# Mutations in a minibinder against a Pseudomonas EndoU domain protein

The target is a bacterial EndoU nuclease domain-containing protein from Pseudomonas, and the sequence used may represent a single domain. Its binding site consists of strands and neighboring loops, where lysines lie among small polar residues, aliphatic side chains and tyrosines.

Target sequence: MNKRIVRNCTRLALVSLVTLTGIGAAQADPTCSKGILAGTPRINAQHIFCGEVSAPDVAKGFHSRPGGINPDSVSNAPAGTHGAGDVYTLKNFTIAEGARSGTKSISTMFPDRCTETQVIAAVRNAYATKVQDASNKSKYVGSSGTECQKGTPAAAFDIVFYLNGDLINTAYPKP

Starting binder, 76 residues: QGSSSSSSSSRRSRRAAMRAELREERRELRELKRELMRRAARNRDNRDGLIDYLEEMAEVEDQLQMIEKLEEQAHI

Co-folded model of the target and the binder:
């Protein structure tokens, strides 16, 4: 038996014969709304906690779900807290934003025990401790610090993030 | 000597299970990378979408590097 149940799940979603992008009136748009947080740097909290969908249907983001609870912007991802508070991955899930939706192949997730405030503090600590990637000038790695830690016993971990000007648009744990 | 054979059989079973799990994860990650490459190719004229798929591929590469490290530590 092939572990490509993901293909079957994707086909089942497609076999519904109803494009989710075409039925906005039958299903309410997601209400997950976090916006862009002010400060230095600015942080795209919408991207981290809800995910986003750009045209035509490119899903992006979603790296934190405090308490293991999926926002209404995310479907086809198993709910529930992960292990002993580790970083983990979600694969082949759906992000919806407005009338658009798309499949995200992978997201590396912050520990579910970290609150939104703790995740943001960790991203700010990673900015303060950042080292620029040798090949990609927009990419940085820094430390989560003390506000969000993984595992048992708790330890800091590396955070990958991308800067566009003064905005962190993307941030996720490095495994 | 009898007790050591029981312990070594258990350890060998755990290593084999870990090896199988890491091989399956690596296979899955490589499949995801191929899918992301296909999506990137279909979106080469969509600059923002292409950047997003390249970022996702970097995530997959980080996971593949972690698997290499785990295999090295377990001598598999």
């Amino acid at each position: 038996m092939n572990k490509r149940i993901v293909r079957n799940c994707t086909r089942l979603a497609l076999v519904s014969l109803v494009t989710l992008t075409g039925i906005g009136a039958a299903q309410a748009d997601p209400t997950c709304s976090k916006g862009i947080l002010a400060g230095t740097p600015r942080i795209n909290a919408q991207h981290i906690f809800c995910g986003e969908v750009s045209a035509p249907d490119v899903a992006k983001g979603f790296h934190s779900r405090p308490g293991g609870i999926n926002p209404d912007s995310v479907s086809n991802a198993p709910a529930g807290t992960h292990g002993a508070g580790d970083v983990y991955t979600l694969k082949n899930f759906t992000i919806a934003e407005g009338a658009r939706s798309g499949t995200k192949s992978i997201s590396t997730m912050f520990p579910d025990r970290c609150t939104e405030t703790q995740v943001i503090a960790a991203v700010r600590n990673a900015y303060a401790t950042k080292v620029q990637d040798a090949s990609n000038k927009s990419k940085y790695v820094g430390s989560s610090g003390t506000e969000c830690q993984k595992g048992t016993p708790a330890a800091a971990f590396d955070i990958v993030f991308y800067l566009n000007g003064d905005l962190i648009n993307t941030a996720y744990p490095k495994p | 000597q009898g007790s050591s054979s029981s312990s070594s059989s258990s350890r060998r079973s755990r290593r084999a299970a870990m090896r199988a799990e890491l091989r399956e994860e690596r296979r899955e990650l490589r499949e995801l990378k191929r899918e992301l490459m296909r999506r990137a190719a279909r979106n080469r004229d969509n600059r923002d979408g292409l950047i997003d798929y390249l970022e996702e591929m970097a995530e997959v590469e980080d996971q593949l590097q972690m698997i290499e490290k785990l295999e090295e530590q377990a001598h598999i």

The binder meets this site with two helices and the loop between them. All structures and effects on binding are computed, and none has been tested by experiment. Each mutant is built on and compared with the baseline, the best design up to that point.

## Tyr53Ala

The Tyr53Ala mutant is predicted to bind the target worse. Tyr53, in the binder's second helix, rests against target Val58, whereas alanine keeps no stable contact. Binder Leu32, Arg39 and Asp62 also lose interactions, suggesting that the ring helps seat the whole binder. The baseline keeps tyrosine.

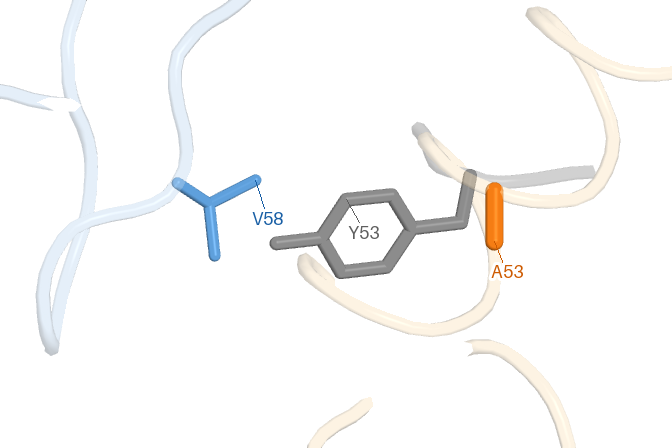
Tyr53Ala near target Val58, with the old side chain in gray, the new one in orange and target residues in blue. In every panel, a dashed line is a polar contact in that particular model; a bond that most other predictions lack is treated as absent in the text.

## Leu29His and Gln63Asp

After Leu29His and Gln63Asp, the binder is expected to bind far more loosely. Leu29, in the first helix, only grazes target Lys91 and Ile106, while Gln63, in the second, lies against target Thr89 and Pro175. The mutant has no reliably modeled placement, so the effect cannot be traced to either mutation. Neither is kept.

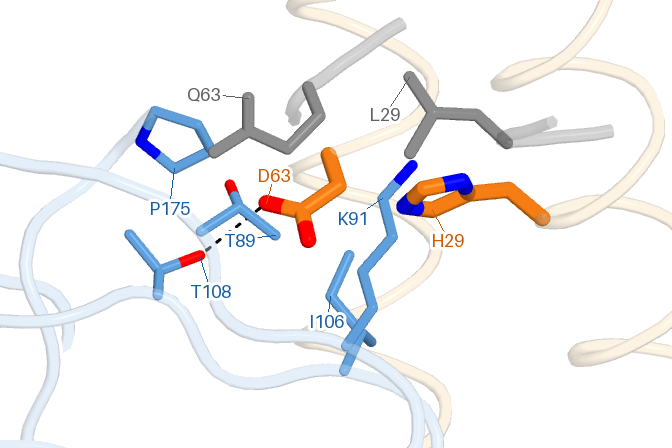
Leu29His and Gln63Asp with target Thr89, Lys91, Ile106, Thr108 and Pro175.

## Glu25Asp

For Glu25Asp, the computed verdict is much worse binding. Glu25, in the first helix, forms a salt bridge with target Lys91. Aspartate is one methylene shorter and still touches the lysine, but without the bridge. Binder Asp62 gains interactions with target Lys139 and Tyr172, while binder Gln63 leaves target Thr89. Reach appears to matter as well as charge, and glutamate stays.

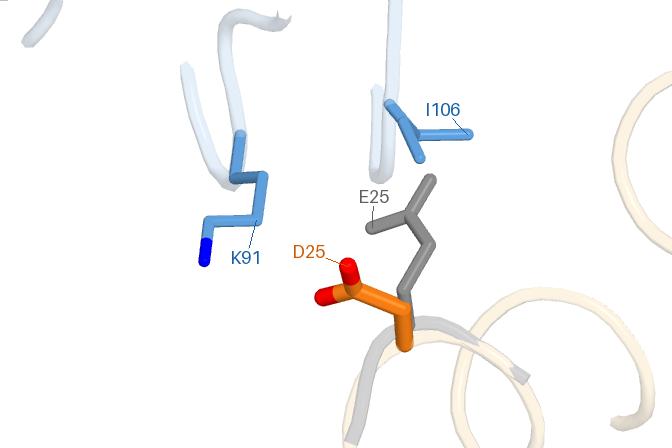
Glu25Asp near target Lys91 and Ile106, with the old binder laid onto the new pose.

## Gln63Thr

With Gln63Thr installed, the design is predicted to be a markedly inferior binder. Glutamine lies against target Thr89 and Pro175, but the threonine mutant cannot be placed with confidence. Threonine lacks the amide and branches at its beta carbon, which may suit both this pocket and the helix poorly. The baseline is unchanged.

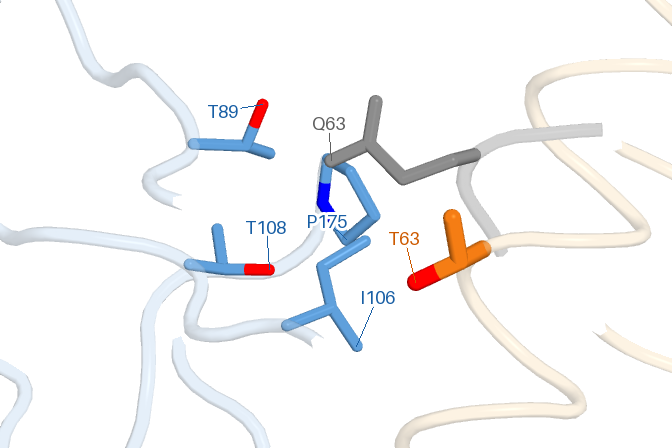
Gln63Thr with target Thr89, Ile106, Thr108 and Pro175.

## Asp52Arg

The Asp52Arg mutant's modeled grip on the target is much looser than before. Asp52, in the second helix, touches target Lys60 and forms a salt bridge with it. Arginine contacts target Val58, Lys60 and Lys104 and hydrogen-bonds to the backbone of Ala59. Meanwhile, binder Leu32 moves from target Lys91 to Ile106, and binder Leu36 and Arg39 lose interactions. A bulky cation among lysines plausibly disturbs the fit despite its added contacts, and it is not retained.

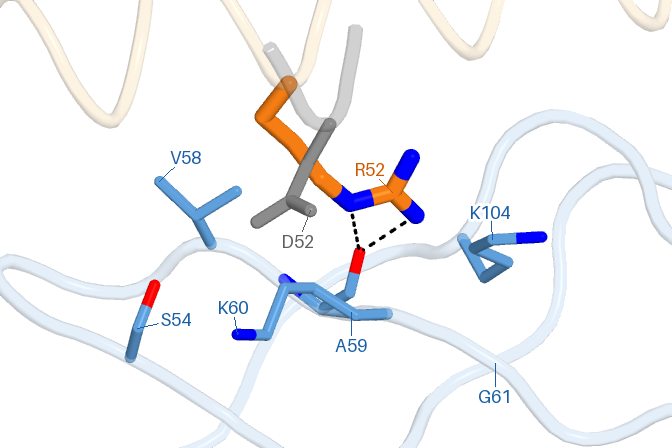
Asp52Arg with target Val58, Ala59, Lys60 and Lys104.

## Ala58Val

Introduced into this binder, Ala58Val is a predicted improvement for binding. Both the old and new side chains, in the second helix, only brush target Lys139, Tyr162 and Tyr172, and binder Glu55 loses its hydrogen bond to target Thr170. The contacts do not explain the gain, although a larger nonpolar group may sit well beside the tyrosines. This mutant becomes the baseline.

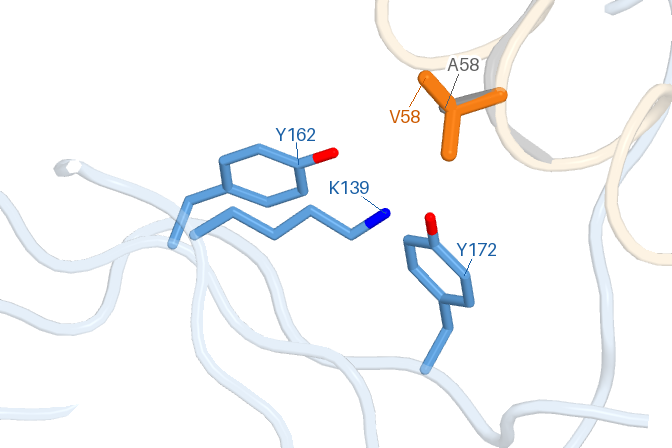
Ala58Val with target Lys139, Tyr162 and Tyr172.

## Leu36Ala

The upshot for Leu36Ala is that it is expected to bind far worse. Leu36 extends from the first helix to cover target Ser105, and with alanine there the model finds no dependable binding arrangement. The leucine's bulk probably supports this helix against the target. Leucine stays.

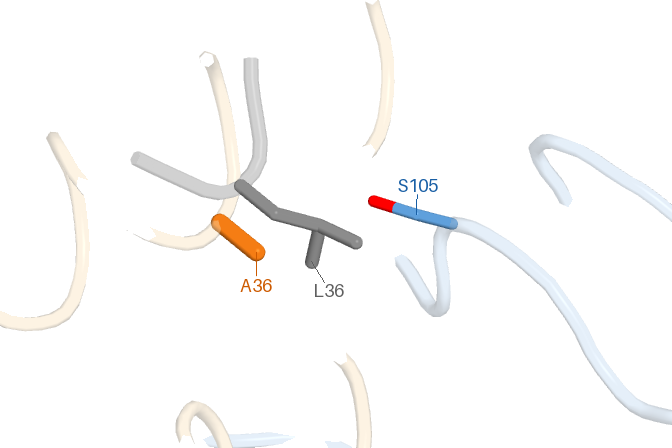
Leu36Ala beside target Ser105.

## Glu35Lys

After Glu35Lys, the binder is predicted to bind much more loosely. Glu35, in the first helix, makes only glancing contact with target Ser105, and lysine makes no lasting contact. So small a change does not account for the result, but adding positive charge opposite a lysine-rich surface may. The mutation is dropped.

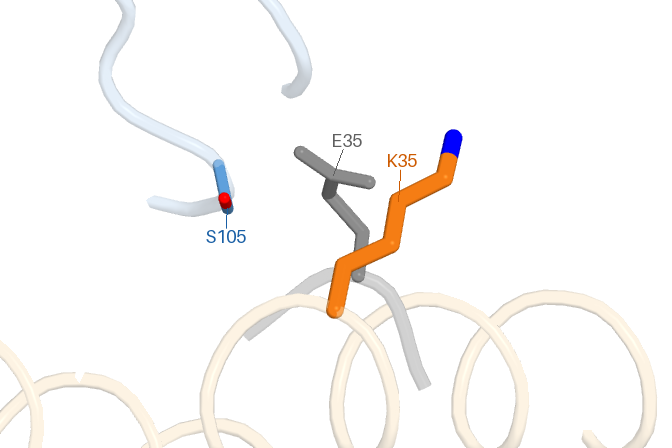
Glu35Lys beside target Ser105.

## Glu55Ile

For Glu55Ile, the computed verdict is better binding. Glu55, in the second helix, lies against target Tyr162, and its hydrogen bond to target Thr170 is already absent from the baseline. Isoleucine keeps the tyrosine contact. A hydrocarbon likely suits the aromatic ring better than a carboxylate, which is costly to strip of water. Ile55 joins Val58 in the binder's new baseline.

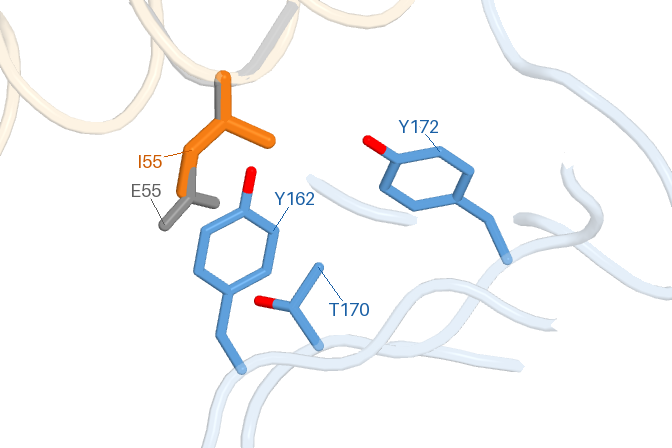
Glu55Ile with target Tyr162, Thr170 and Tyr172.

## Glu35Gln

With Glu35Gln installed, the design is predicted to be a roughly equivalent binder. Glutamine turns the marginal contact with target Ser105 into a hydrogen bond, and binder Glu56 settles against the same serine. However, binder Arg39 loses its hydrogen bond to the backbone of target Thr103, so the changes may cancel. The baseline keeps glutamate.

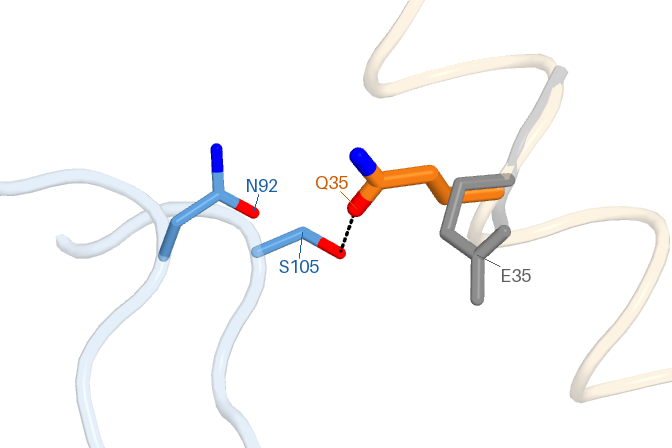
Glu35Gln with target Asn92 and Ser105.

## Glu56Ile and Met66Phe

The modeled grip of the Glu56Ile and Met66Phe mutant is about as tight as before. In the second helix, Ile56 keeps the contact with target Lys104 but cannot make glutamate's hydrogen bonds to the backbone of Ser105 and Ile106. Phe66 rests on target Pro175, as methionine does. Binder Asp52 and Glu59 gain packing, while Arg39 and Val60 lose some. Either mutation could mask an effect of the other, and neither is carried forward.

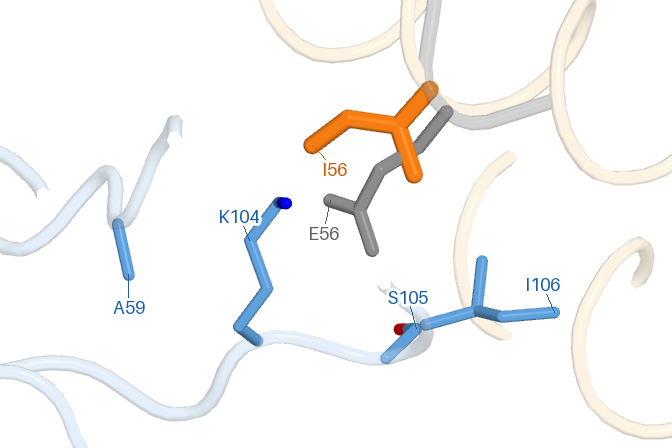
Glu56Ile with target Lys104, Ser105 and Ile106.

## Gln63Asn

Introduced into this binder, Gln63Asn is predicted to be a neutral change for binding. Asparagine keeps the contact with target Pro175 and trades the one with Thr89 for a hydrogen bond to Thr108. The contrast with threonine suggests that a neutral amide matters more here than exact length. Glutamine remains in the baseline.

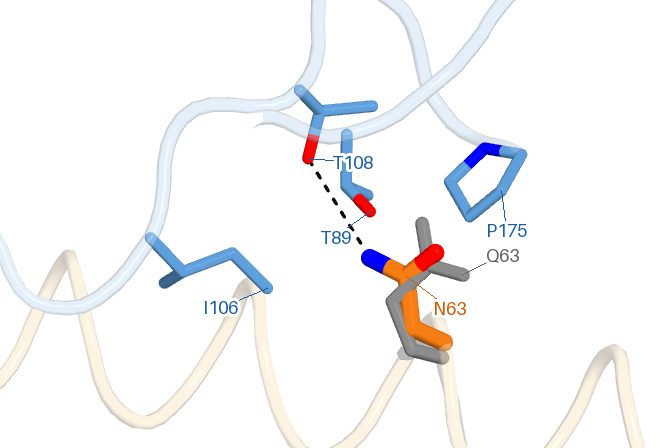
Gln63Asn with target Thr89, Ile106, Thr108 and Pro175.

## Asn43Thr and Asn46Leu

Taken together, Asn43Thr and Asn46Leu are expected to make binding far worse. Asn43, in the first helix, skims target Pro56 and Val58, and Asn46, in the connecting loop, hydrogen-bonds to the backbone of target Ala55. The mutant's position on the target is uncertain. A leucine side chain cannot make that bond, but the two mutations are not separated, and both are discarded.

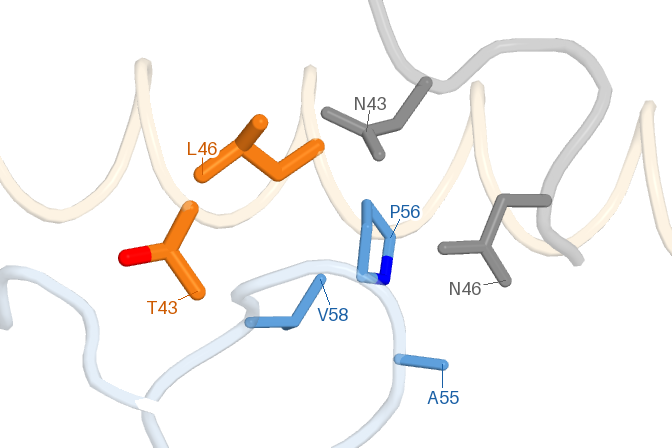
Asn43Thr and Asn46Leu near target Ala55, Pro56 and Val58, with the mutant laid onto the earlier design's pose.

## Gly49Tyr and Glu56Val

After Gly49Tyr and Glu56Val, the binder is predicted to bind far more loosely. Gly49, in the second helix, just reaches target Val58, while Glu56 touches target Lys104 and bonds to the adjoining backbone. No trustworthy complex emerges for the mutant. Since isoleucine is tolerated at position 56 alongside Met66Phe, crowding by the new tyrosine is a plausible but unproven cause. The baseline stands.

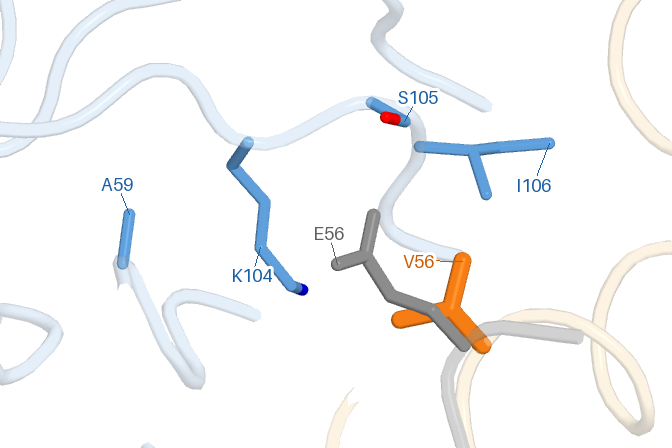
Glu56Val with target Lys104, Ser105 and Ile106.

## Glu35Gln and Asp52Ala

For Glu35Gln with Asp52Ala, the computed verdict is better binding. Gln35 again hydrogen-bonds to target Ser105, and Ala52 stays against target Lys60 without the salt bridge. Because Glu35Gln alone is neutral on this baseline, the gain points to Asp52Ala, either by itself or in combination. The contacts do not show why, but alanine favors helices and, unlike arginine, adds neither bulk nor charge. Both mutations enter the baseline.

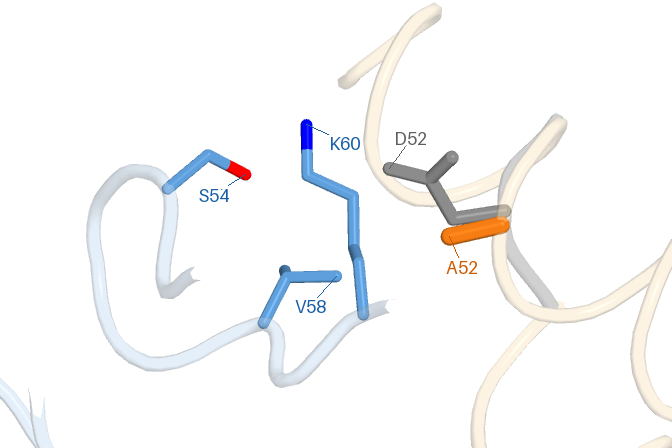
Asp52Ala with target Ser54, Val58 and Lys60.

## Glu59Thr and Gln63Ile

With Glu59Thr and Gln63Ile installed, the design is predicted to be a far inferior binder. Glu59, in the second helix, hydrogen-bonds to the backbone and side chain of target Thr108 and lies against Tyr172, while Gln63 contacts target Thr89 and Pro175. The mutant cannot be positioned reliably. Threonine may be too short to replace glutamate, and isoleucine shares the branching of the unfavorable Gln63Thr, so either could be responsible. Neither is adopted.

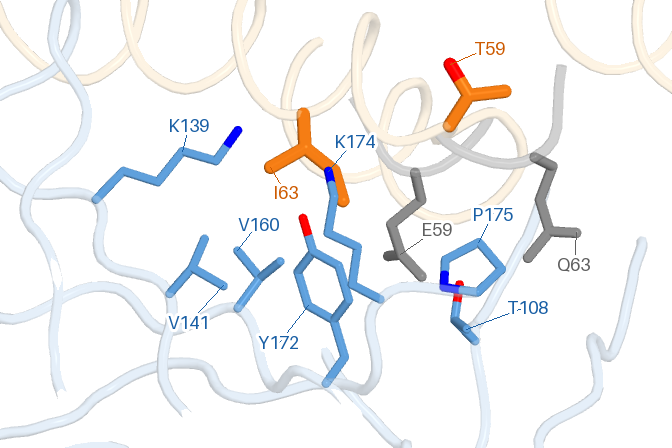
Glu59Thr and Gln63Ile near target Thr108, Tyr172 and Pro175, with the mutant laid onto the earlier design's pose.

## The final design

The best design carries Glu35Gln, Asp52Ala, Glu55Ile and Ala58Val. It is predicted to bind far better than the starting binder, and its interface is modeled with confidence.

Final sequence: QGSSSSSSSSRRSRRAAMRAELREERRELRELKRQLMRRAARNRDNRDGLIAYLIEMVEVEDQLQMIEKLEEQAHI

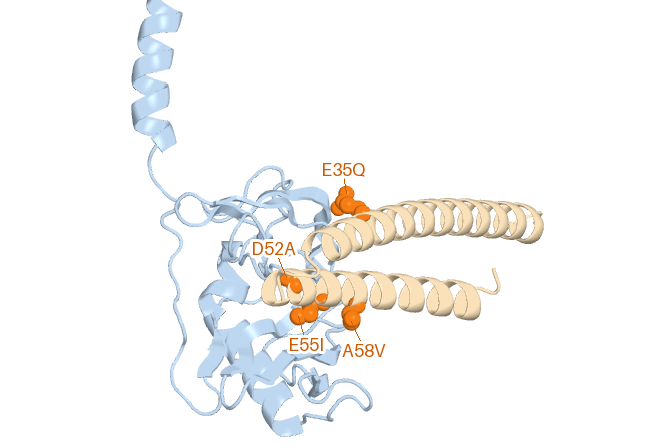
The whole final complex, with the target in pale blue, the binder in pale orange and side chains that differ from the start as orange spheres.

## What the predictions favor

On the binder's first helix, the predictions favor an acid long enough to reach target Lys91 at position 25, a bulky nonpolar residue over target Ser105 at 36, and glutamate or glutamine at 35. On the second, they favor tyrosine over alanine at 53, facing target Val58, a small neutral residue at 52, aliphatic side chains at 55 and 58 beside the target's tyrosines, and a neutral amide at 63 near target Pro175.

The modeled interface also rests on hydrogen bonds to the target backbone from binder Arg39, Asn46, Glu56 and Glu59, on salt bridges from binder Glu28 and Asp62 to target Lys91 and Lys174, and on packing by binder Leu32, Val60 and Met66. None of these is mutated alone, so their individual importance is uncertain.

The predictions disfavor positive charge at binder positions 35 and 52, shortening Glu25, trimming Leu36 or Tyr53 to alanine, and beta-branched residues at 63. Added contacts alone are a poor guide, since arginine at 52 touches more of the target than aspartate does yet is predicted to bind far worse.